# A nanobody against a GIY-YIG nuclease superfamily protein

The surface this nanobody covers is a patchwork of strands, flanking helices and a loop near the C-terminus, offering hydrophobic side chains, positive charges and exposed backbone. It belongs to a GIY-YIG nuclease superfamily protein from an unclassified Candidatus Omnitrophota bacterium. All structures and binding outcomes here are computer predictions, not measurements.

Target sequence: MKKIKRKACFHVYILQCKNGTYYTGFTNDLKRRFKEHSTGRGARFLRGKGPFKLVYAKRYAYFLSAMRAERDVKKMSRKQKERLVAEHGNQSGMRLKG

Starting nanobody: QVQLVESGGGLVQAGGSLRLSCGASGTDIFFSNMGWYRQASGKQRELVASIYINGRTNYADSVKGRFTISRDNAKNTVYLQMNSLKPEDTAVYYCKAVDLQSPDYYSYWGQGTQVTVSS

Here is the predicted structure of the unmutated complex.
């Protein structure tokens, strides 16, 4: 993989389709990729299944870490993904105490 | 430059209502977890309500049933509807954004808006 001098990061994300189906992907530009999916210019699998809701996003510093994480998330059962999505907020530092 | 600007604070009688707004610029809150915090005089800042990118909400026990957090991603704005206000709700209210697309989940704070509830 070619080194890039500018700061870059990768995200593994989950979209929820109109019918409730989950889609897992990864990208180096989450805003651009979400727009592509939403306008029909993204993944072929997602055509006609919008509107989409972003329900999970986790940052990775390295391409291979993101690729491995995406693979692991894609292998999860629906129930496991629901758990992941439900607990996502706790990992972002917005926890209530007491 | 990311800015969060709170508005809608003021003086209100106990039992009354206020709606706080937090307008964001320089970031898209669609990719952020958002929260409202408050700090009463002489006390530590505490989380009041949060709304996550997946739409889940969380509330401090002291405000459950009275306060509602919501977001309007198209307007890049987060709201706190505060009903049945009590004198103990008197505080400076701060908006917080945690940007999930940033390398370190960088967070931003607003300047705060004063809410004063008189008996």
């Amino acid at each position: 993989m070619k080194k890039i001098k500018r700061k870059a990061c990768f995200h593994v994300y989950i979209l929820q389709c109109k019918n409730g189906t989950y889609y897992t992907g990864f990208t180096n530009d989450l805003k651009r990729r979400f727009k592509e999916h939403s306008t029909g210019r993204g993944a072929r699998f997602l055509r006609g299944k919008g509107p989409f809701k972003l329900v999970y996003a986790k940052r990775y510093a390295y391409f291979l870490s993101a690729m491995r994480a995406e693979r692991d998330v894609k292998k999860m059962s629906r129930k496991q993904k629901e758990r992941l999505v439900a607990e996502h907020g706790n990992q972002s530092g917005m926890r209530l105490k007491g | 430059q990311v800015q969060l600007v709170e508005s809608g604070g003021g003086l209100v009688q106990a039992g009354g209502s206020l709606r706080l707004s937090c307008g964001a610029s320089g970031t898209d809150i669609f990719f952020s977890n958002m929260g409202w915090y408050r700090q009463a005089s002489g006390k530590q800042r505490e989380l009041v309500a949060s709304i996550y990118i997946n739409g889940r909400t969380n509330y401090a026990d002291s405000v459950k049933g009275r306060f509602t957090i919501s977001r309007d991603n198209a307007k890049n704005t987060v709201y706190l509807q505060m009903n049945s206000l009590k004198p103990e709700d008197t505080a400076v209210y701060y908006c917080k954004a945690v940007d999930l697309q940033s390398p370190d989940y960088y967070s931003y704070w607003g300047q705060g808006t004063q809410v004063t509830v008189s008996s």

Numbering runs sequentially along each chain, without an antibody scheme. At the outset, the binder's CDR1 lies against target L30, K31, F34 and L54 and also reaches S92 and M94. CDR2 spans target K53 to Y56 and the helix around V85, while CDR3 hydrogen-bonds to H11 and R59. Every mutation is in the binder, and each variant is built on and compared with the current lead, initially the starting design.

## CDR2 and CDR3 along the target's loops and strands

N58D, applied to this binder, is predicted to yield a much looser complex. The CDR2 asparagine rests against target L96, whereas the aspartate variant has no reliable pose. The two side chains are nearly the same shape, so the likely cost is placing a charge beside a hydrophobic leucine.

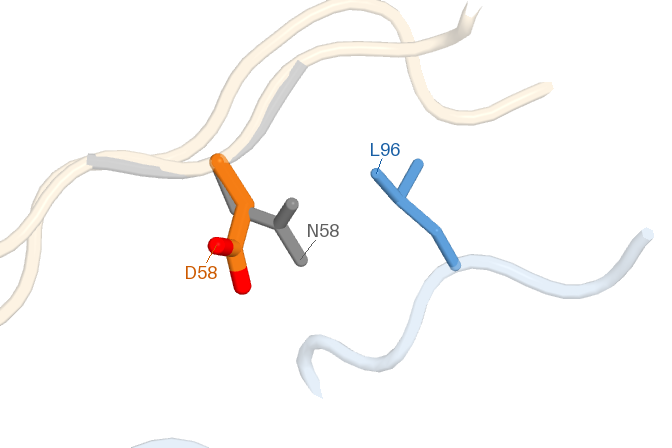
N58D laid onto the earlier pose near target L96, with the old side chain gray, the new one orange and target residues blue. Dashes in these pictures mark polar contacts in a single prediction; some don't hold up in repeat predictions, and the text doesn't count them.

The L100E variant is computed to reduce affinity sharply. In CDR3, L100 hydrogen-bonds through its backbone to target H11; with glutamate, no trustworthy placement emerges. Glutamate has the same backbone groups, so the trouble presumably lies with its side chain, which is expensive to remove from water.

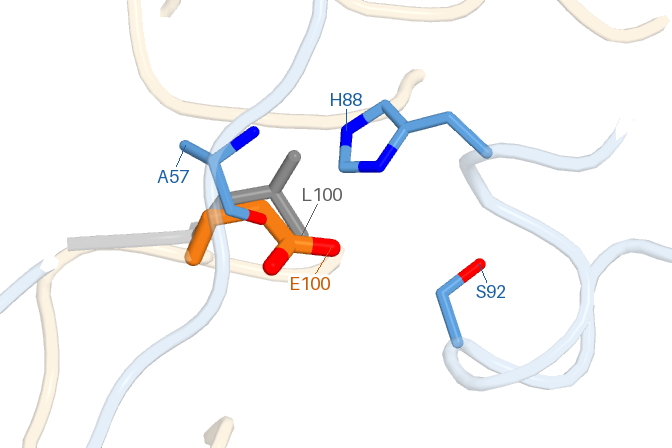
L100E with target A57, H88 and S92.

With I53L and L100E together, predicted binding is far worse than that of the current lead. Binder I53 sits against target L54, Y56 and H88, and L100 bonds to H11, but the double mutant cannot be positioned with confidence. L100E does comparable damage alone, so we learn little about the leucine.

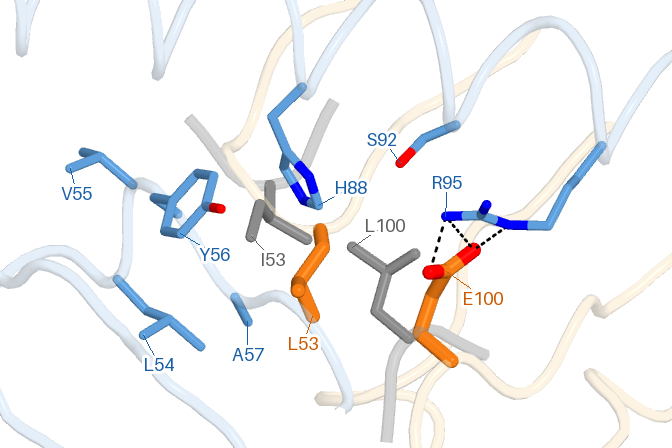
I53L and L100E with target L54 to A57, H88 and S92.

Basically, P103H pushes predicted binding steeply downward. The CDR3 proline makes a backbone hydrogen bond to target R59, and the histidine variant has no dependable binding geometry. Proline restricts backbone rotation, so it may hold the loop in the shape this bond requires.

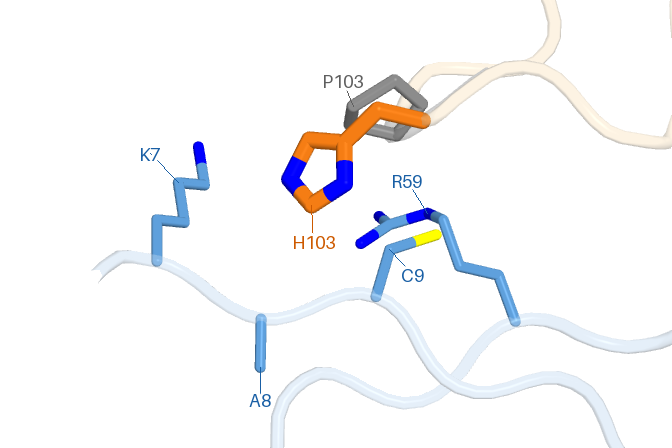
P103H with target K7, A8, C9 and R59.

## CDR3 and the surface around target K31, R59 and M94

Q101A yields a binder that is predicted to be tighter. The glutamine only grazes target C9, H11, L30 and K31, while alanine packs against L30 and K31. Two salt bridges also appear, from binder D99 to target K31 and from binder D104 to target R59. Binder L47 gains contact with target M94, although binder F31 loses L30.

A smaller side chain plausibly lets CDR3 settle closer, bringing its existing acids within reach of the target's positive charges. This variant becomes the current lead.

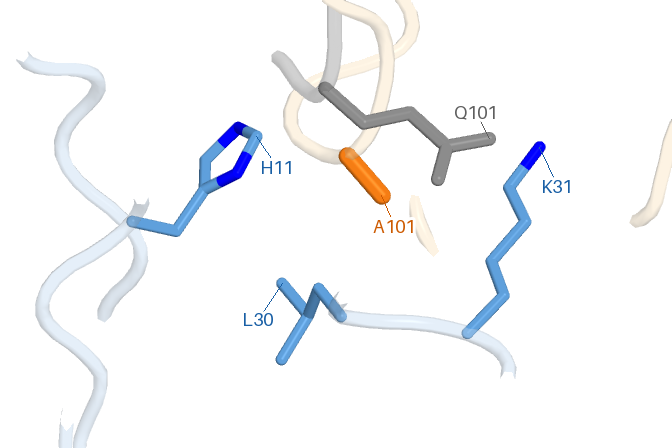
Q101A with target H11, L30 and K31.

In the modelled complex, V98Q is an affinity-reducing change. Both valine and glutamine lie against target M94, and binder F31 regains target L30. However, binder N33 loses its hydrogen bond to S92, Y52 loses its bond to the M94 backbone, and the D104 salt bridge goes. A longer, polar side chain seems to unsettle its neighbours even while keeping its own contact.

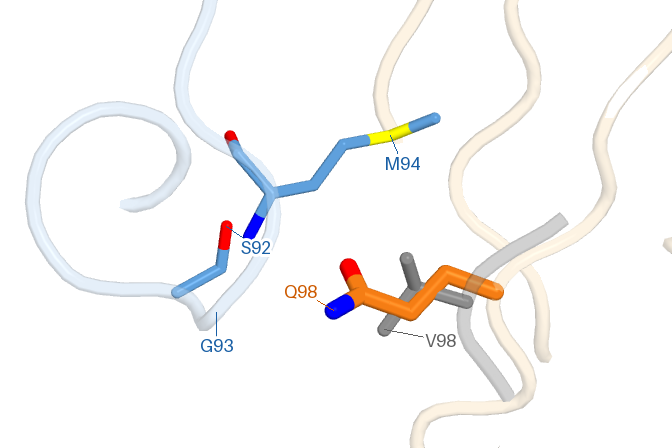
V98Q with target S92, G93 and M94.

After Y59I and Y105W, binding is expected to be worse than that of the current lead. Binder position 59 merely brushes target L96 with either residue. Y105 packs against target R59 and hydrogen-bonds to the backbone of A57 and R59, whereas tryptophan lies against H88, Q91 and S92. Binder S50 gains a bond to the M94 backbone. The relocated ring is the more obvious suspect, but the two mutations are not separated.

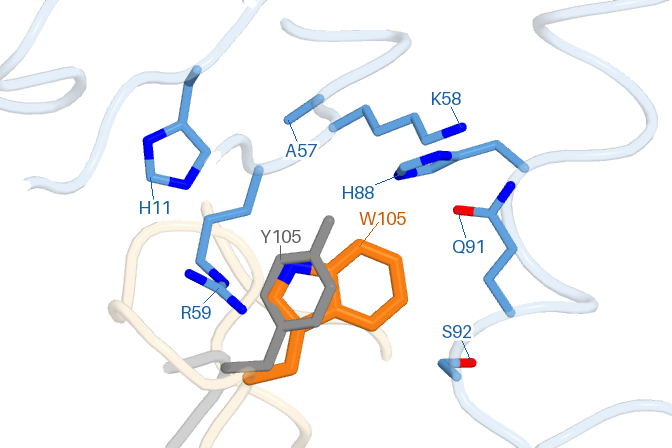
Y105W with target A57, R59, H88, Q91 and S92.

Y105T leaves predicted binding essentially where it is. Threonine gives up the tyrosine's hydrogen bonds and scarcely reaches target R59. Elsewhere, binder R56 gains packing against target A86, and Y52 loses its bond to the M94 backbone. The tyrosine's contacts thus appear dispensable, at least with a small polar replacement. The current lead keeps Y105.

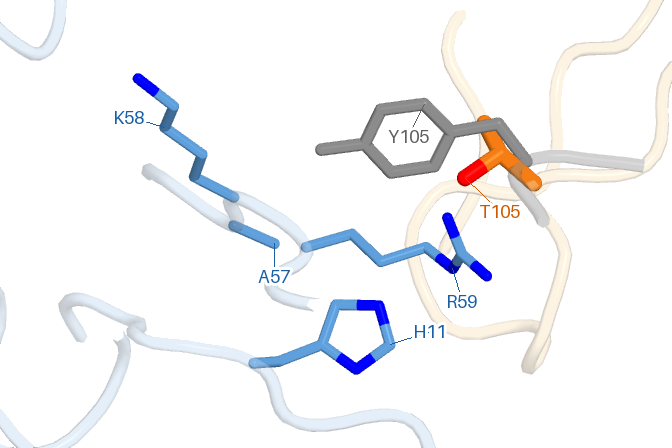
Y105T with target H11, A57, K58 and R59.

## CDR1, CDR2 and the target's strand and helix surfaces

N54F is predicted to give a far looser binder. The CDR2 asparagine fits against target V55 and V85 and hydrogen-bonds to the V85 backbone; the phenylalanine variant finds no convincing pose. Two valines might seem to invite a hydrophobic partner, but the ring is probably too large and cannot supply that side-chain bond.

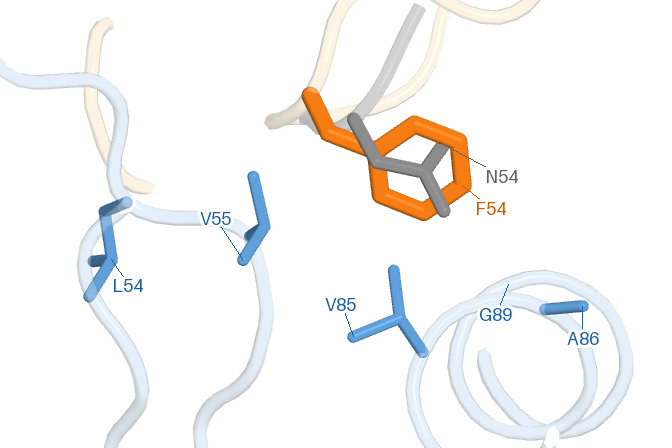
N54F with target L54, V55, V85, A86 and G89.

Together, N33L and P103F amount to a large computed loss of affinity. Binder N33 hydrogen-bonds to target S92 and touches M94, while leucine drops the bond and lies against G93, M94 and L96. At position 103, phenylalanine keeps the backbone bond to R59 and extends the proline's contact with C9 to K7 and A8.

Binder Y52 gains target H88, but S50 loses M94, and the bonds from Y52 and R56 to the target backbone disappear. The added packing apparently fails to repay these losses, though neither mutation can be blamed individually.

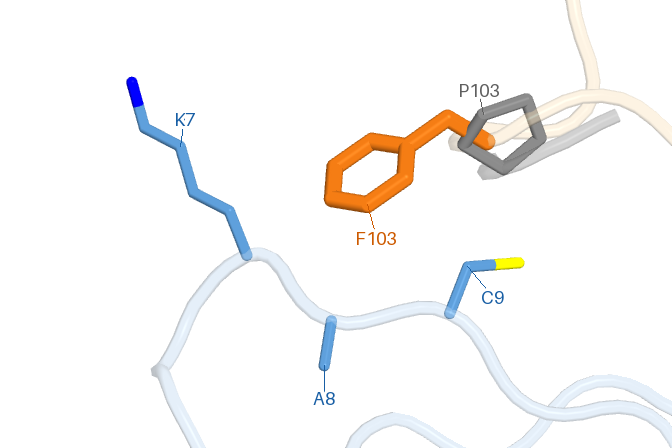
P103F with target K7, A8 and C9.

With F30S and I53L, modelled binding is better than that of the current lead. Binder F30 packs against target F34, K53 and L54, whereas serine only skims L54. At binder position 53, leucine touches the same L54, V55 and Y56 as isoleucine does in the current lead.

The contacts do not explain the gain, and neither mutation earns the credit alone. The aromatic ring at position 30 does seem unnecessary. Both mutations join Q101A in the current lead.

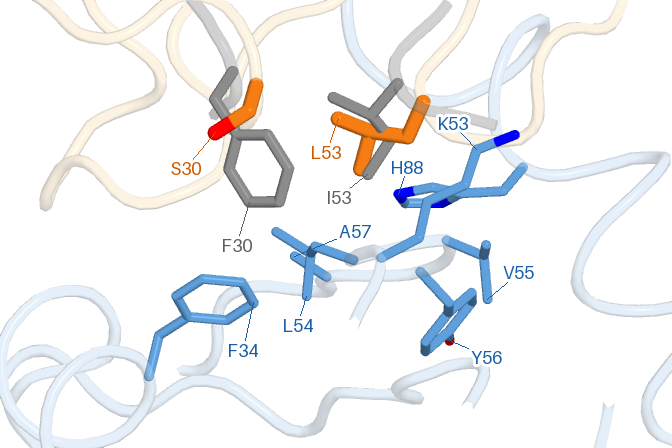
F30S and I53L with target F34 and K53 to Y56.

Basically, R56Q moves predicted binding neither up nor down. The CDR2 arginine hydrogen-bonds to the backbone of target A86, which glutamine hardly touches. That bond probably contributes little, as is common where water can take its place. The current lead retains arginine.

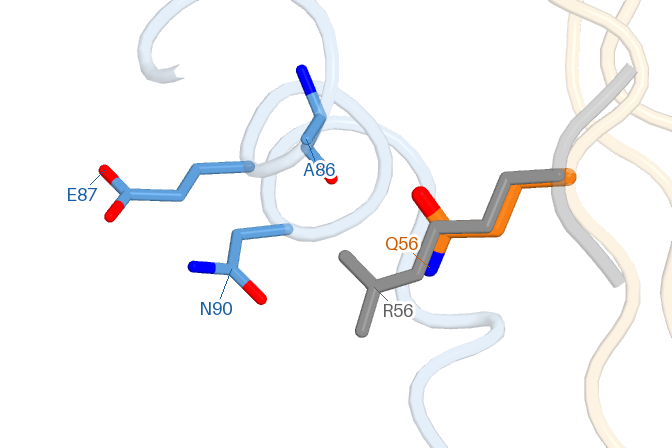
R56Q with target A86, E87 and N90.

S50D and L53D, applied together, yield a much looser predicted complex. Binder S50 rests on target M94 and L53 on target L54, V55 and Y56, but the double aspartate variant has no credible pose. Both mutations put a charge against a largely hydrophobic surface, and either could be responsible.

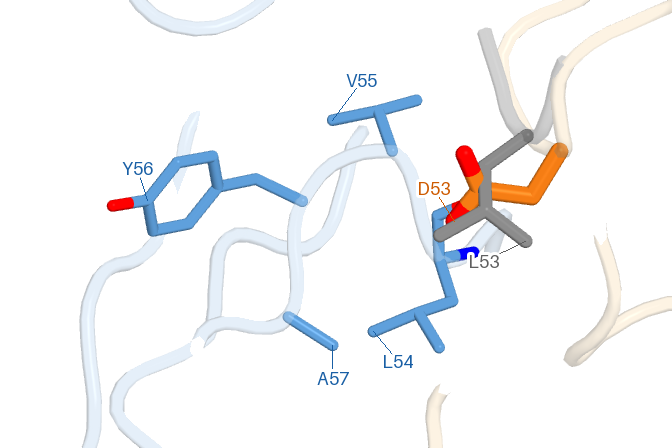
L53D laid onto the earlier pose beside target L54 to A57.

## CDR3 and the glycines of the neighbouring loops

The Y105F variant is predicted to lower affinity greatly. Phenylalanine still packs against target R59 but lacks the hydroxyl for bonding to the A57 and R59 backbone. Backbone bonds from binder N54 to target K53 and from S102 to H11 also vanish, and binder L53 trades Y56 for H88.

Lost tyrosine bonds cannot be the whole explanation, since threonine loses them without penalty. Perhaps a bulky ring suits this spot only if it also satisfies the nearby backbone, while a small residue avoids the problem.

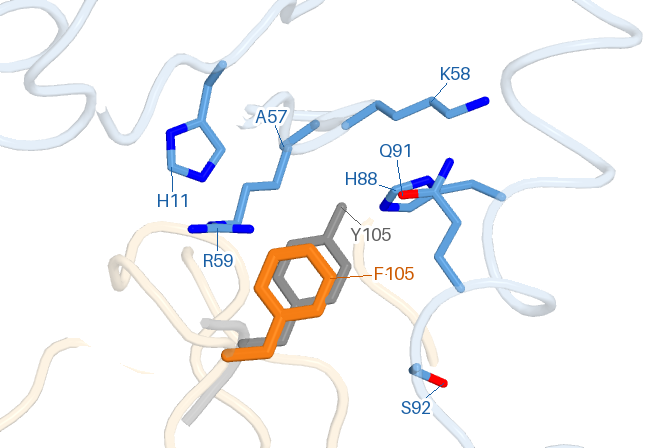
Y105F with target H11, A57, K58 and R59.

Expected binding after A101F is far worse than that of the current lead. Alanine nestles against target L30 and K31, while phenylalanine leaves the placement of the binder uncertain. Since alanine also outperforms glutamine, the simplest inference is that there is little room here.

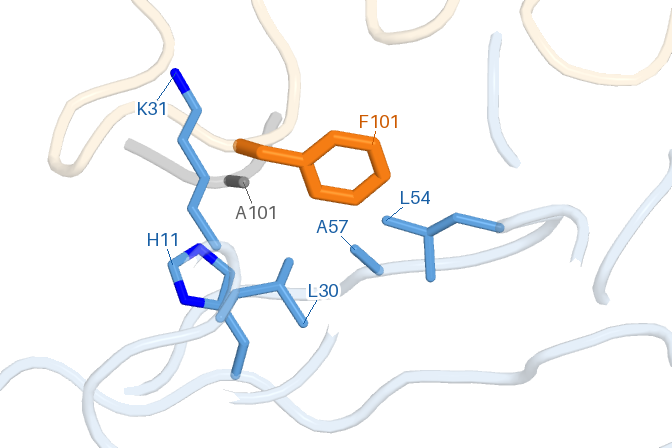
A101F with target H11, L30, K31 and L54.

G35N drives computed binding sharply downward. This CDR1 glycine makes only glancing contact with target M94, and asparagine packs against it. Yet binder K96 loses M94, N54 loses its backbone bond to target K53, and Y105 loses its bond to A57. The new side chain may occupy space the methionine needs, shifting the wider interface.

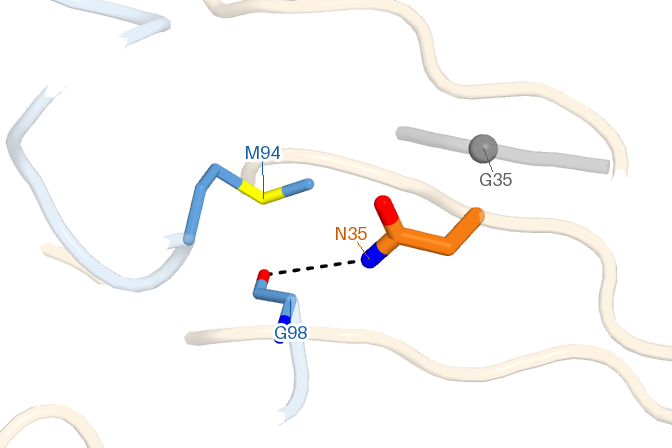
G35N with target M94 and G98.

G55A with L100I is predicted to yield a far looser binder. Binder G55 faintly touches target K53, while alanine has no consistent contact. Isoleucine keeps the backbone bond to H11 and adds packing against A57. Binder Y37 gains target L96 and Y52 gains packing on N90, but L53 loses Y56, N54 loses K53 and K96 loses M94. Alanine may strain the CDR2 turn, or the branched isoleucine may shift CDR3; this pair cannot tell us which.

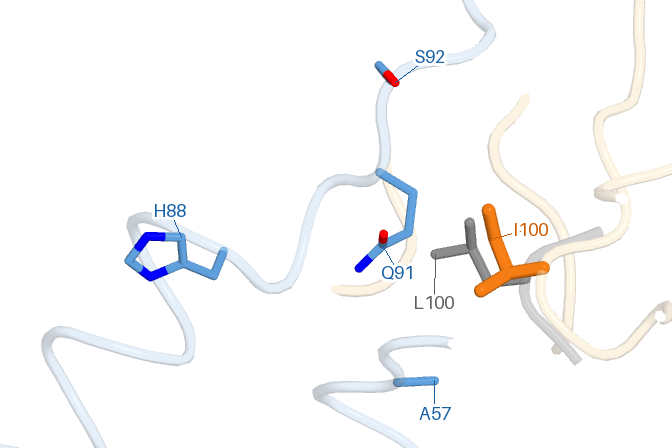
L100I with target A57, H88, Q91 and S92.

## The whole interface

The best design overall carries F30S, I53L and Q101A. It is predicted to bind far better than the starting nanobody, with moderate confidence in the modelled interface.

Final nanobody: QVQLVESGGGLVQAGGSLRLSCGASGTDISFSNMGWYRQASGKQRELVASIYLNGRTNYADSVKGRFTISRDNAKNTVYLQMNSLKPEDTAVYYCKAVDLASPDYYSYWGQGTQVTVSS

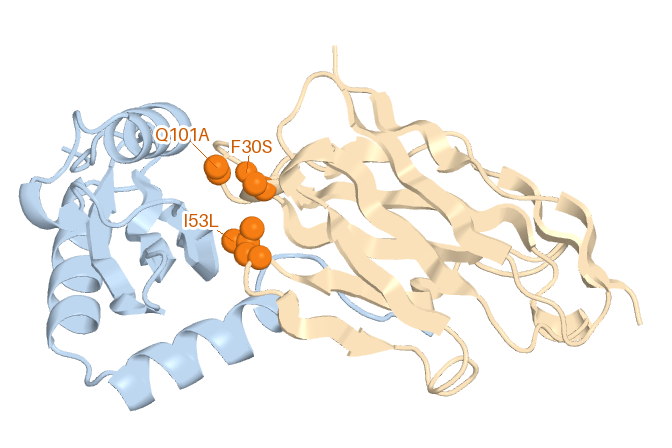
The final complex, with the target pale blue, the binder pale orange and side chains that differ from the start as orange spheres.

What does this target want? The predictions favor a close-fitting CDR3, with a small residue at binder position 101 against target L30 and K31, and acids at 99 and 104 to pair with K31 and R59. They favor keeping L100 and P103, whose backbones bond to target H11 and R59. Position 105 accepts tyrosine or threonine, while phenylalanine fares badly.

Along target L54 to Y56, the models favor an aliphatic residue at binder position 53, beside a compact, polar N54. Binder F31 covers target K31, F34 and L54, and position 30 can be small, at least alongside L53. Around target S92 to L96, the favored arrangement keeps binder N33, G35, S50, N58 and V98, leaving M94 an uncrowded place to sit. Binder position 56 tolerates either arginine or glutamine.

The predictions argue against acids at binder positions 58 and 100, large rings at 54, 101 and 103, and added bulk facing target M94. A new local contact is a poor guide here, because it often comes with losses elsewhere in the interface.